Biochemist: How does one binder satisfy a surface where basic and acidic side chains, polar amides and greasy helix faces all lie close together? That is the problem on this SMc04008-like domain-containing protein from Alphaproteobacteria. The binder is a nanobody, numbered sequentially along its chain.

Target: MTPEIDDKTAAAAFRRLIKHLQHRTDAQNVDLMGLAGFCRNCLGDWVSEASSGTLDREAARHAVYGMPYAEFKARYQQPATAEQLARMDASVAKNRHREELLDEALDESFPASDPPSMTEPGSKD

Starting nanobody: QVQLQESGGGLVQAGGSLRLSCAASGNILSFAGVGWYRQAPGKERELVASIRSSGSTNYADSVKGRFTISRDNAKNTVYLQMNSLKPEDTAVYYCAAADYNGFYDIDDPDEDDTYWGQGTQVTVSS

The predicted pose of the binder on its target:
């Protein structure tokens, strides 16, 4: 049985995560995508989705970055190298492939646990 | 600031060919993808062709076999070779470049991370 994390604990942990990412201005979004298949903009999108649109994309990004997104991009984003982009493309392709496998499992209509509900970075939906 | 400039549009007879060029002010290899969109009067802008940093290409069904996207990294330029042109290809053609951030794809562009050129008119007469 997986231990549950209550809403208060999850919120505190998430606030620490975004503070950590705000301090790690050296960690480029292209590298985060390449390593883990998500980046700061992905977190912003998840925040906006979880708010049922109460926080629009820009407001959610502002919360995650700790400043307006355009400002963070201008101050800290570096041009990506070909290698970084190749790693990101491969990582995004893994997200799409996994999303396709989850959709196929749902269509087979067998008695299985509910699939993950969150949209993967790089999926069409 | 990234700037994209299209060229090579014009008037051409059906069955003819044109090559569009998109020159970028920044390093084209720094983008996740670049591509061509078109918009005919009264219609929504639609993807025509794209090329990702990996070299992977994608084409709209209506242009497959007739159009070819390519890039010249030394010249910071993306090309669209358009053969066997039809009157329904008449549109303003836009170059687009996708930055590398988030859930983002040149085939499904994000407003904040896509750069657009000014457009070049292509007119195909009967």
């Amino acid at each position: 049985m997986t231990p549950e994390i209550d809403d208060k604990t999850a919120a505190a942990a998430f606030r620490r995560l975004i503070k950590h990412l705000q301090h790690r201005t050296d960690a480029q979004n292209v590298d985060l995508m390449g390593l883990a298949g998500f980046c700061r903009n992905c977190l912003g999108d998840w925040v906006s989705e979880a708010s049922s649109g109460t926080l629009d994309r820009e407001a959610a990004r502002h919360a995650v970055y700790g400043m307006p997104y355009a400002e963070f991009k201008a101050r800290y984003q570096q041009p990506a190298t070909a290698e970084q982009l190749a790693r990101m493309d491969a990582s995004v392709a893994k997200n799409r492939h996994r999303e396709e496998l989850l959709d196929e499992a749902l269509d087979e209509s067998f008695p299985a646990s509910d699939p993950p509900s969150m949209t993967e970075p790089g999926s069409k939906d | 600031q990234v700037q994209l400039q299209e060229s090579g549009g014009g008037l051409v007879q059906a069955g003819g060919s044109l090559r569009l060029s998109c020159a970028a002010s920044g390093n084209i290899l720094s983008f996740a993808g670049v591509g061509w969109y078109r918009q005919a009067p009264g219609k929504e802008r639609e993807l025509v062709a794209s090329i990702r940093s990996s070299g992977s290409t994608n084409y709209a069904d209506s242009v497959k076999g007739r159009f070819t996207i390519s890039r010249d990294n030394a010249k910071n330029t993306v090309y669209l070779q358009m053969n066997s042109l039809k009157p329904e290809d008449t549109a303003v053609y836009y170059c687009a470049a996708a930055d590398y951030n988030g859930f983002y794809d040149i085939d499904d562009p994000d407003e904040d991370d896509t750069y657009w050129g000014q457009g070049t008119q292509v007119t195909v007469s009967s």

Structural biologist: The structures are computed, and every verdict on binding is a prediction drawn from a modelled interface, with nothing measured. Each step is compared with the working design, the best one so far.

Biochemist: What does D110E do in the binder's CDR3?

Structural biologist: It is expected to make little difference, so it is not kept. D110 forms salt bridges with the target's R57 and R61. Glutamate preserves the charge, but this variant cannot be placed reliably, so whether the bridges survive is unclear.

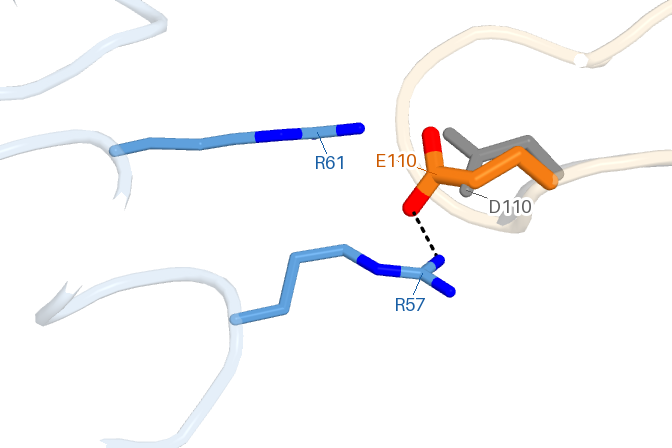
D110E beside target R57 and R61, with the old side chain gray, the new one orange and target residues blue. Each close-up shows one of several predicted models, with close polar atoms joined by dashes; the text counts only contacts that most of the models share.

Biochemist: And Y100R, in the same loop?

Structural biologist: That is expected to hurt, and Y100 stays. The tyrosine lies against target V30, Q77, A80, L85 and M88, and hydrogen-bonds to Q28 and the Q78 backbone. The arginine variant's pose is uncertain, but a charge plausibly suits this largely nonpolar patch poorly.

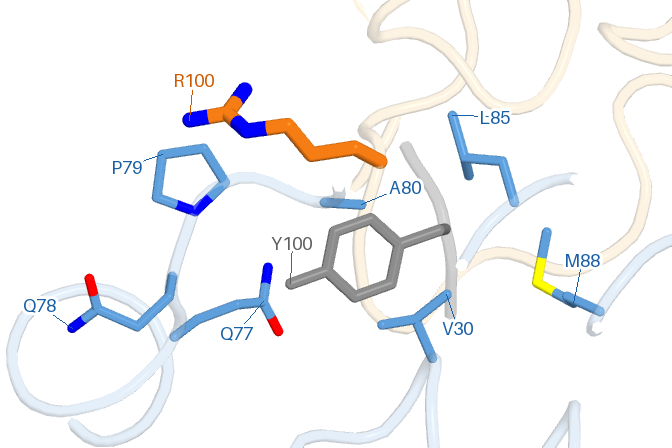
Y100R with target V30, Q77, A80, L85 and M88.

Biochemist: What about F103H with I106L, both in CDR3?

Structural biologist: Together they are expected to help, and both enter the working design. F103 rests on target C42, D45, W46, E120 and P121, whereas histidine hydrogen-bonds to D45. Position 106 has no steady contact either way. Binder Y104 also gains target M88 and binder D113 bonds to N41, while Y100 loses L85. Neither edit can be credited alone.

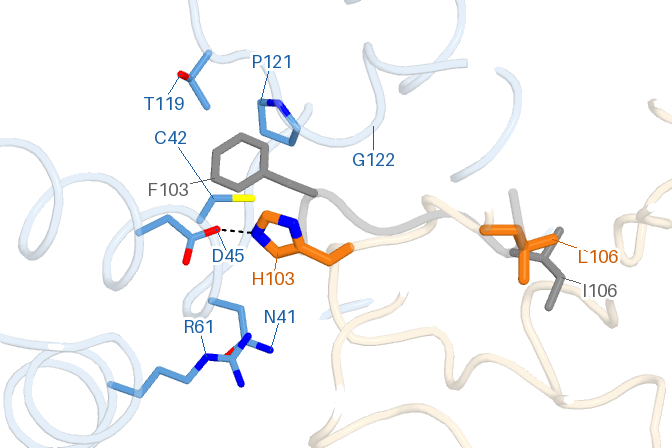
F103H and I106L, with target residues including N41, C42, D45 and P121.

Biochemist: Next, S53D in CDR2 with N101D in CDR3?

Structural biologist: This pair is expected to hurt and is dropped. Position 53 still touches target L85. At 101, aspartate keeps the hydrogen bond to target N29 but loses the one to Q77. Unlike asparagine, its side chain cannot donate, which may matter, though the blame could lie with either edit.

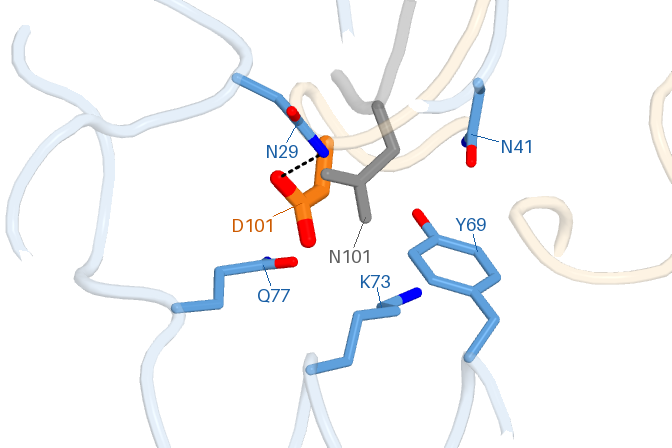
N101D among target N29, N41, Y69, K73 and Q77.

Biochemist: What happens with Y100G?

Structural biologist: No appreciable change is expected, and tyrosine remains. Glycine only grazes target V30, A80, L85 and M88. Binder N101 trades its bonds to N29, N41 and Y69 for packing on V30 and Q77, and binder R52 pairs with D89. Such rearrangement may offset the missing ring.

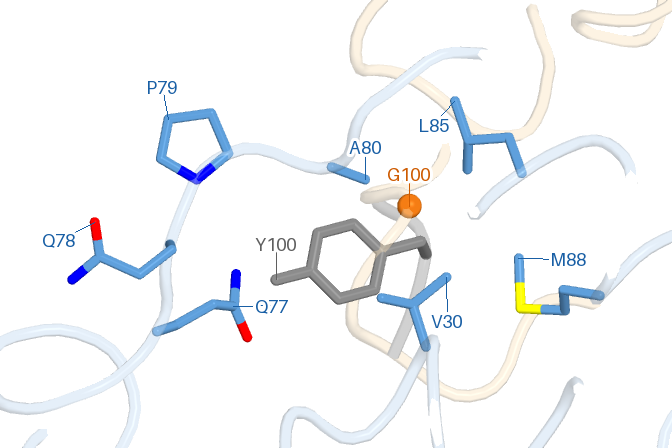
Y100G with target V30, Q77, A80, L85 and M88.

Biochemist: And D107Q in CDR3?

Structural biologist: It is expected to be neutral and is left out. D107 has no lasting contact, and glutamine merely brushes target K124 and D125. Binder R52 gains salt bridges to D89 and D125, and Y100 regains L85, without any net predicted benefit.

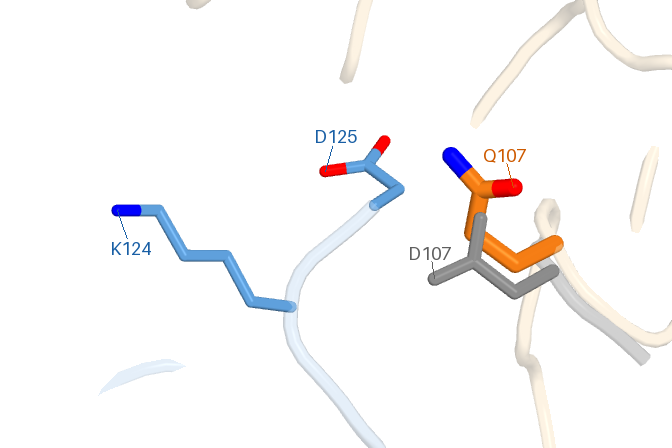
D107Q near target K124 and D125.

Biochemist: In CDR1, how does L29A fare?

Structural biologist: It is expected to help, so it is carried forward. Both side chains only skim target L85. Binder D99 actually loses its salt bridge to K73, and N101 its packing on Y69, so the contacts do not explain the gain.

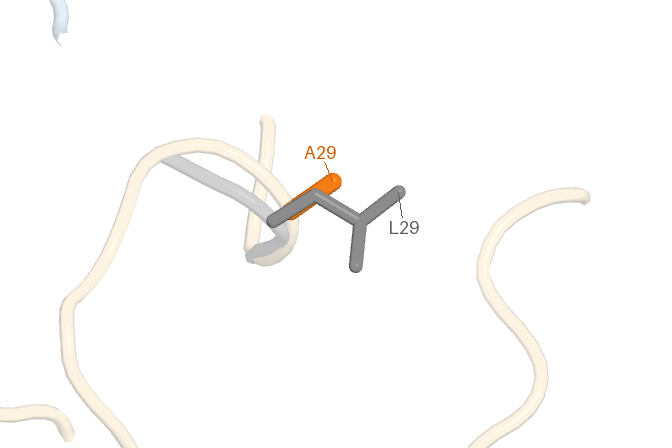
L29A, with no target residue close enough to be drawn.

Biochemist: What does Y100W do?

Structural biologist: Tryptophan is expected to hurt and is rejected. It still lies against target N29, V30, A80 and M88, but gives up Q77 and the hydrogen bonds to Q28 and the Q78 backbone. Since glycine is tolerated, an awkward fit of the larger ring seems likelier than lost bonds alone.

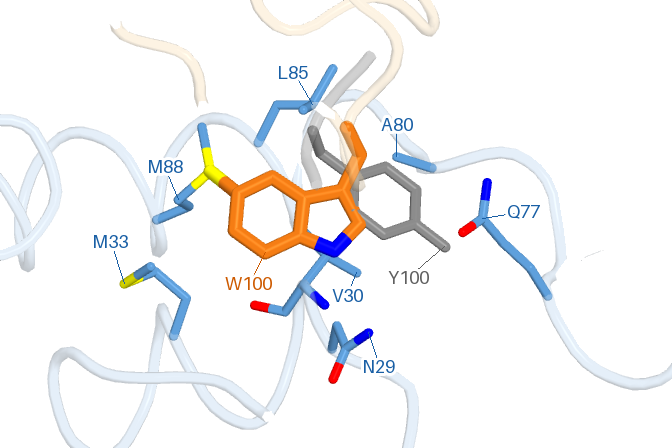
Y100W against target N29, V30, Q77, A80 and M88.

Biochemist: Now S30N in CDR1, with Y104G and D107E in CDR3?

Structural biologist: The combination is expected to help and becomes the working design. Position 30 remains at the fringe of target P79, A80 and L85. Glycine surrenders Y104's packing on M88 and V92, while E107 forms a salt bridge with R96 and leans on K124. Binder S54 engages D89, and D99 recovers K73. Glutamate's extra reach may contribute, but its effect is not isolated.

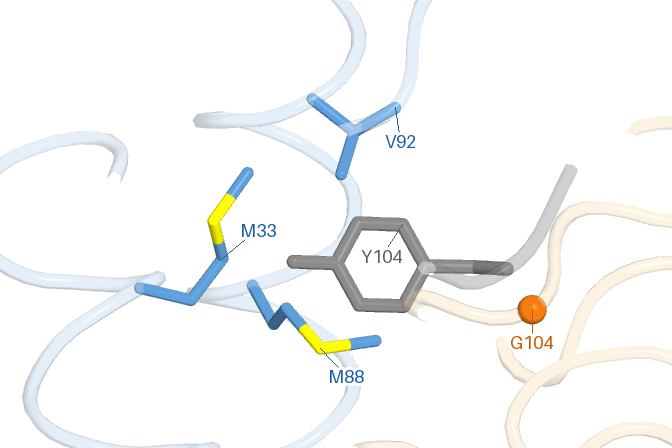
Y104G near target M33, M88 and V92.

Biochemist: How about A29V, S54Y and D112N, spread across the CDRs?

Structural biologist: They are expected to leave binding much as it is, and none is retained. The valine meets target P79, and the tyrosine spreads over A82, L85 and A86. N112 escapes the like charge of target E58 but forfeits the salt bridge to R61, and binder S53 loses L85 and D89. Gains and losses may cancel.

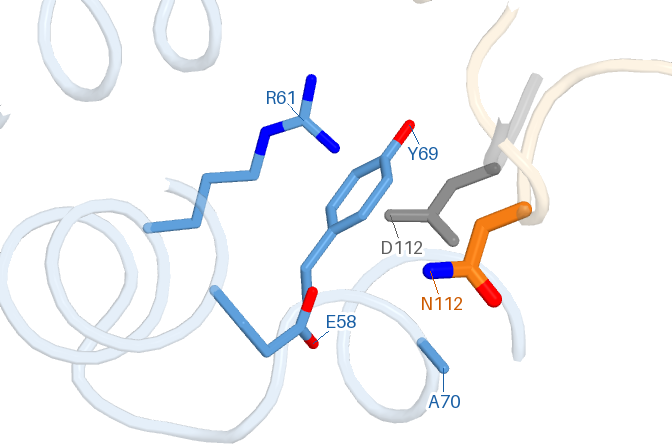
D112N with target E58, R61, Y69 and A70.

Biochemist: And A32R in CDR1 together with S53D?

Structural biologist: These are expected to hurt badly, so both are discarded. A32 sits at the edge of target L85, M88 and D89, while S53 touches L85 and hydrogen-bonds to D89. No dependable pose emerges. Arginine might crowd that helix, or aspartate might repel D89.

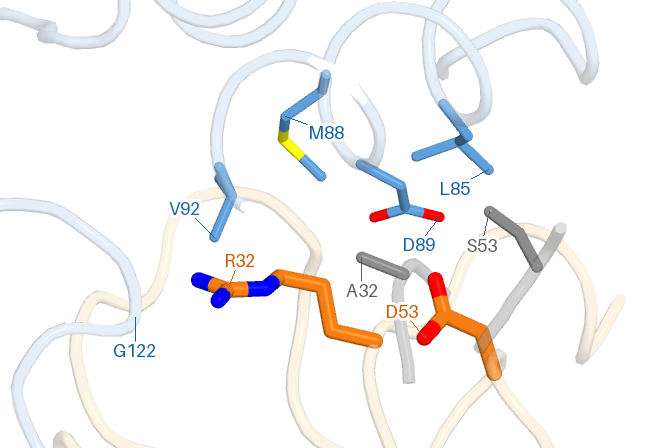
A32R and S53D near target L85, M88, D89 and V92.

Biochemist: What of D108E in CDR3?

Structural biologist: No real effect is expected, and D108 stays. Neither acid makes a steady contact with the target, so the added length apparently has nothing to offer.

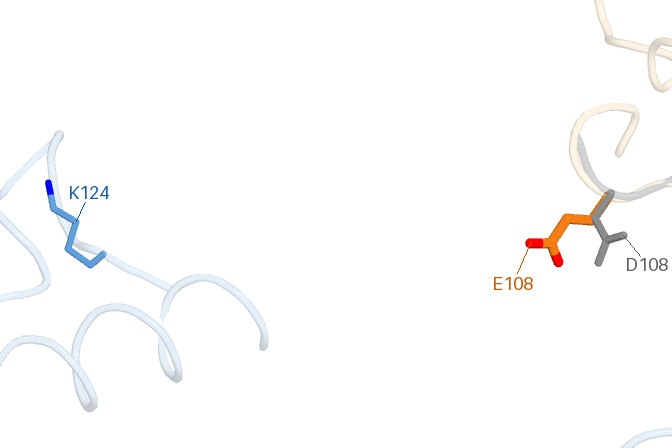
D108E near target K124.

Biochemist: What does D110Q do?

Structural biologist: It is expected to hurt and is not adopted. The salt bridges to target R57 and R61 give way to a hydrogen bond with R57, although binder D113 picks up R61. With glutamate tolerated here, charge seems to matter more than length.

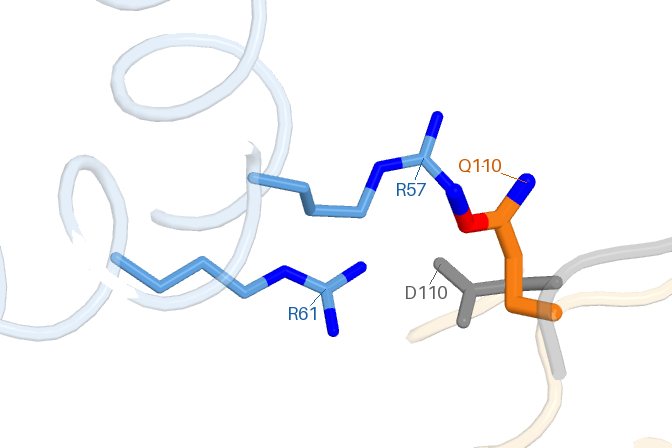
D110Q beside target R57 and R61.

Biochemist: And Y100W on the present working design?

Structural biologist: Here it is expected to hurt severely, so tyrosine stays. Tryptophan contacts target Q77, Q78 and P79, abandoning Q28, N29, V30, A80, L85 and M88. Binder N101 loses its backbone bond to N41, and H103 loses M33. The bulkier ring appears to disturb its neighbours too.

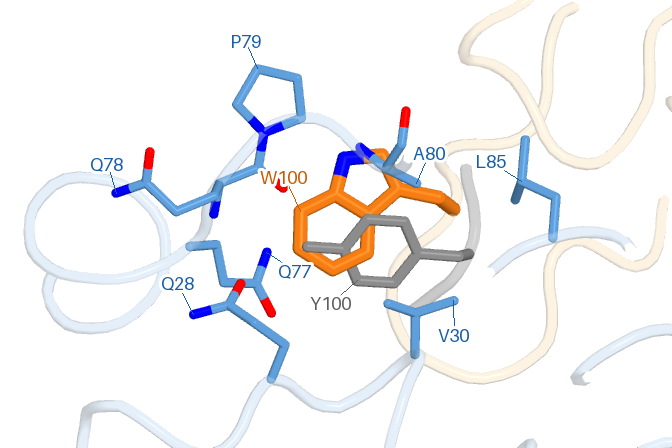
Y100W with target Q28, V30, Q77, P79 and L85.

Biochemist: How does D113S in CDR3 turn out?

Structural biologist: The edit is expected to hurt a great deal and is set aside. D113 hydrogen-bonds to target N41 and Y69, rests against Y69 and forms a salt bridge with K73. The serine variant has no trustworthy pose, but a short, neutral side chain probably cannot serve all those partners.

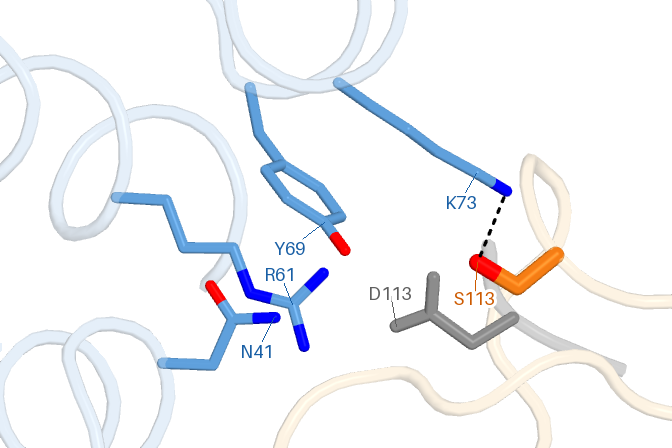
D113S among target N41, R61, Y69 and K73.

Biochemist: What about F31L in CDR1?

Structural biologist: This one is expected to help and joins the working design. Either residue makes only glancing contact with target L85. Binder A29 now meets P79 and binder N30 bonds to the A80 backbone, while D99 loses K73. The smaller side chain may let CDR1 settle differently.

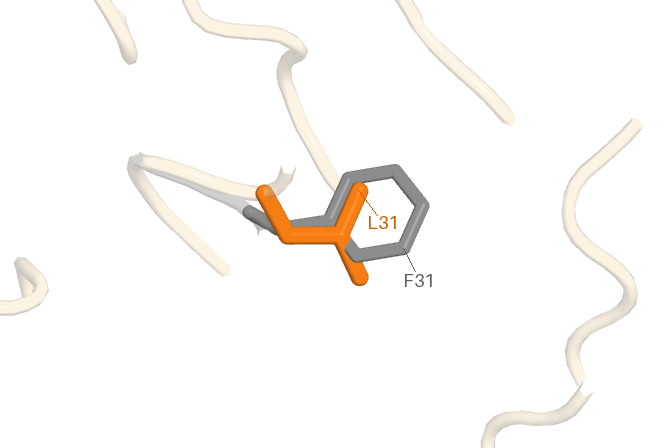
F31L, with no target residue near enough to be drawn.

Biochemist: And V34L, also in CDR1?

Structural biologist: Leucine is expected to help, and it is kept. Neither residue contacts the target consistently. Binder N101 swaps a hydrogen bond from target Q77 to Y69, which hardly accounts for the result, so any effect is probably indirect.

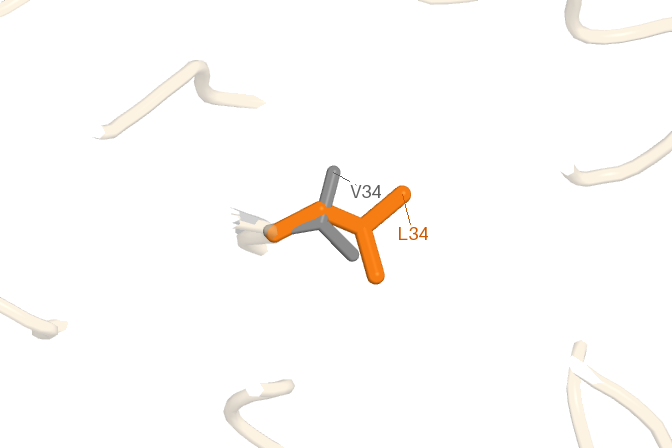
V34L, with no target residue within drawing range.

Biochemist: What do N30Y in CDR1 and D113Y in CDR3 do together?

Structural biologist: They are expected to hurt heavily, and the working design stands. Binder N30 lies against target Q77, while D113 links N41, R61, Y69 and K73. The variant cannot be positioned with confidence. Losing D113 is a plausible cause, given the serine result, but N30Y may contribute.

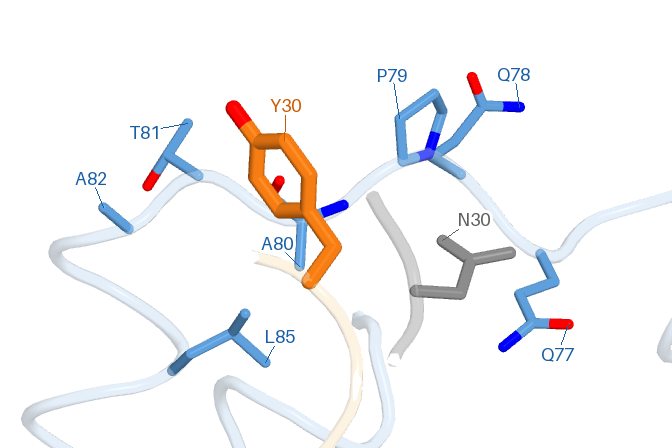
N30Y, laid onto the earlier design's pose, near target Q77, P79, A80 and L85.

Biochemist: Which design comes out best overall?

Structural biologist: The one carrying L29A, S30N, F31L, V34L, F103H, Y104G, I106L and D107E. It is predicted to bind far better than the start, with a confidently modelled interface.

Final nanobody: QVQLQESGGGLVQAGGSLRLSCAASGNIANLAGLGWYRQAPGKERELVASIRSSGSTNYADSVKGRFTISRDNAKNTVYLQMNSLKPEDTAVYYCAAADYNGHGDLEDPDEDDTYWGQGTQVTVSS

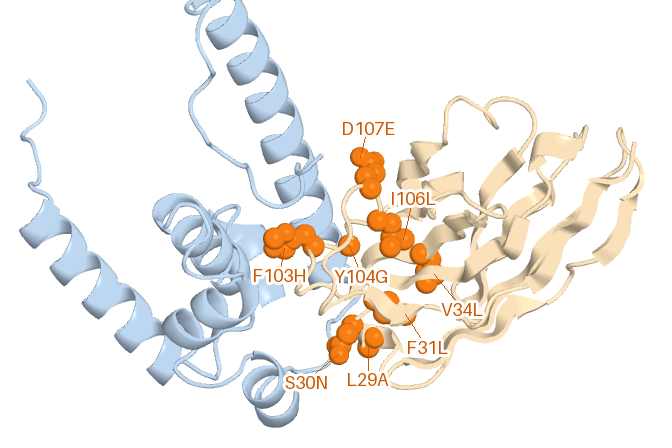
The whole final complex, with the target pale blue, the binder pale orange and side chains that differ from the start as orange spheres.

Biochemist: So what does this target want from a binder?

Structural biologist: The predictions favor an acidic CDR3 facing the target's basic residues. Binder D110, E111 and D112 meet R57 and R61, D113 ties together N41, R61, Y69 and K73, and E107 reaches R96. The clearest evidence is for keeping an acid at 110 and aspartate at 113.

They also favor tyrosine at binder position 100, covering target V30, A80, L85 and M88 while bonding to Q28 and Q78, although glycine is tolerated in an earlier design. Beside it, N101 offers hydrogen bonds to target N29, N41 and Y69, and H103 rests on M33 and C39. In CDR2, R52, S53 and S54 give target D89 a positive charge and small polar partners. In CDR1, alanine at 29 and leucine at 31 and 34 are preferred despite little direct contact.

The edits to avoid, on these predictions, are arginine or tryptophan at 100 and loss of the charge at 110 or 113. Aspartate at 53 is suspect too, though it only appears alongside other edits.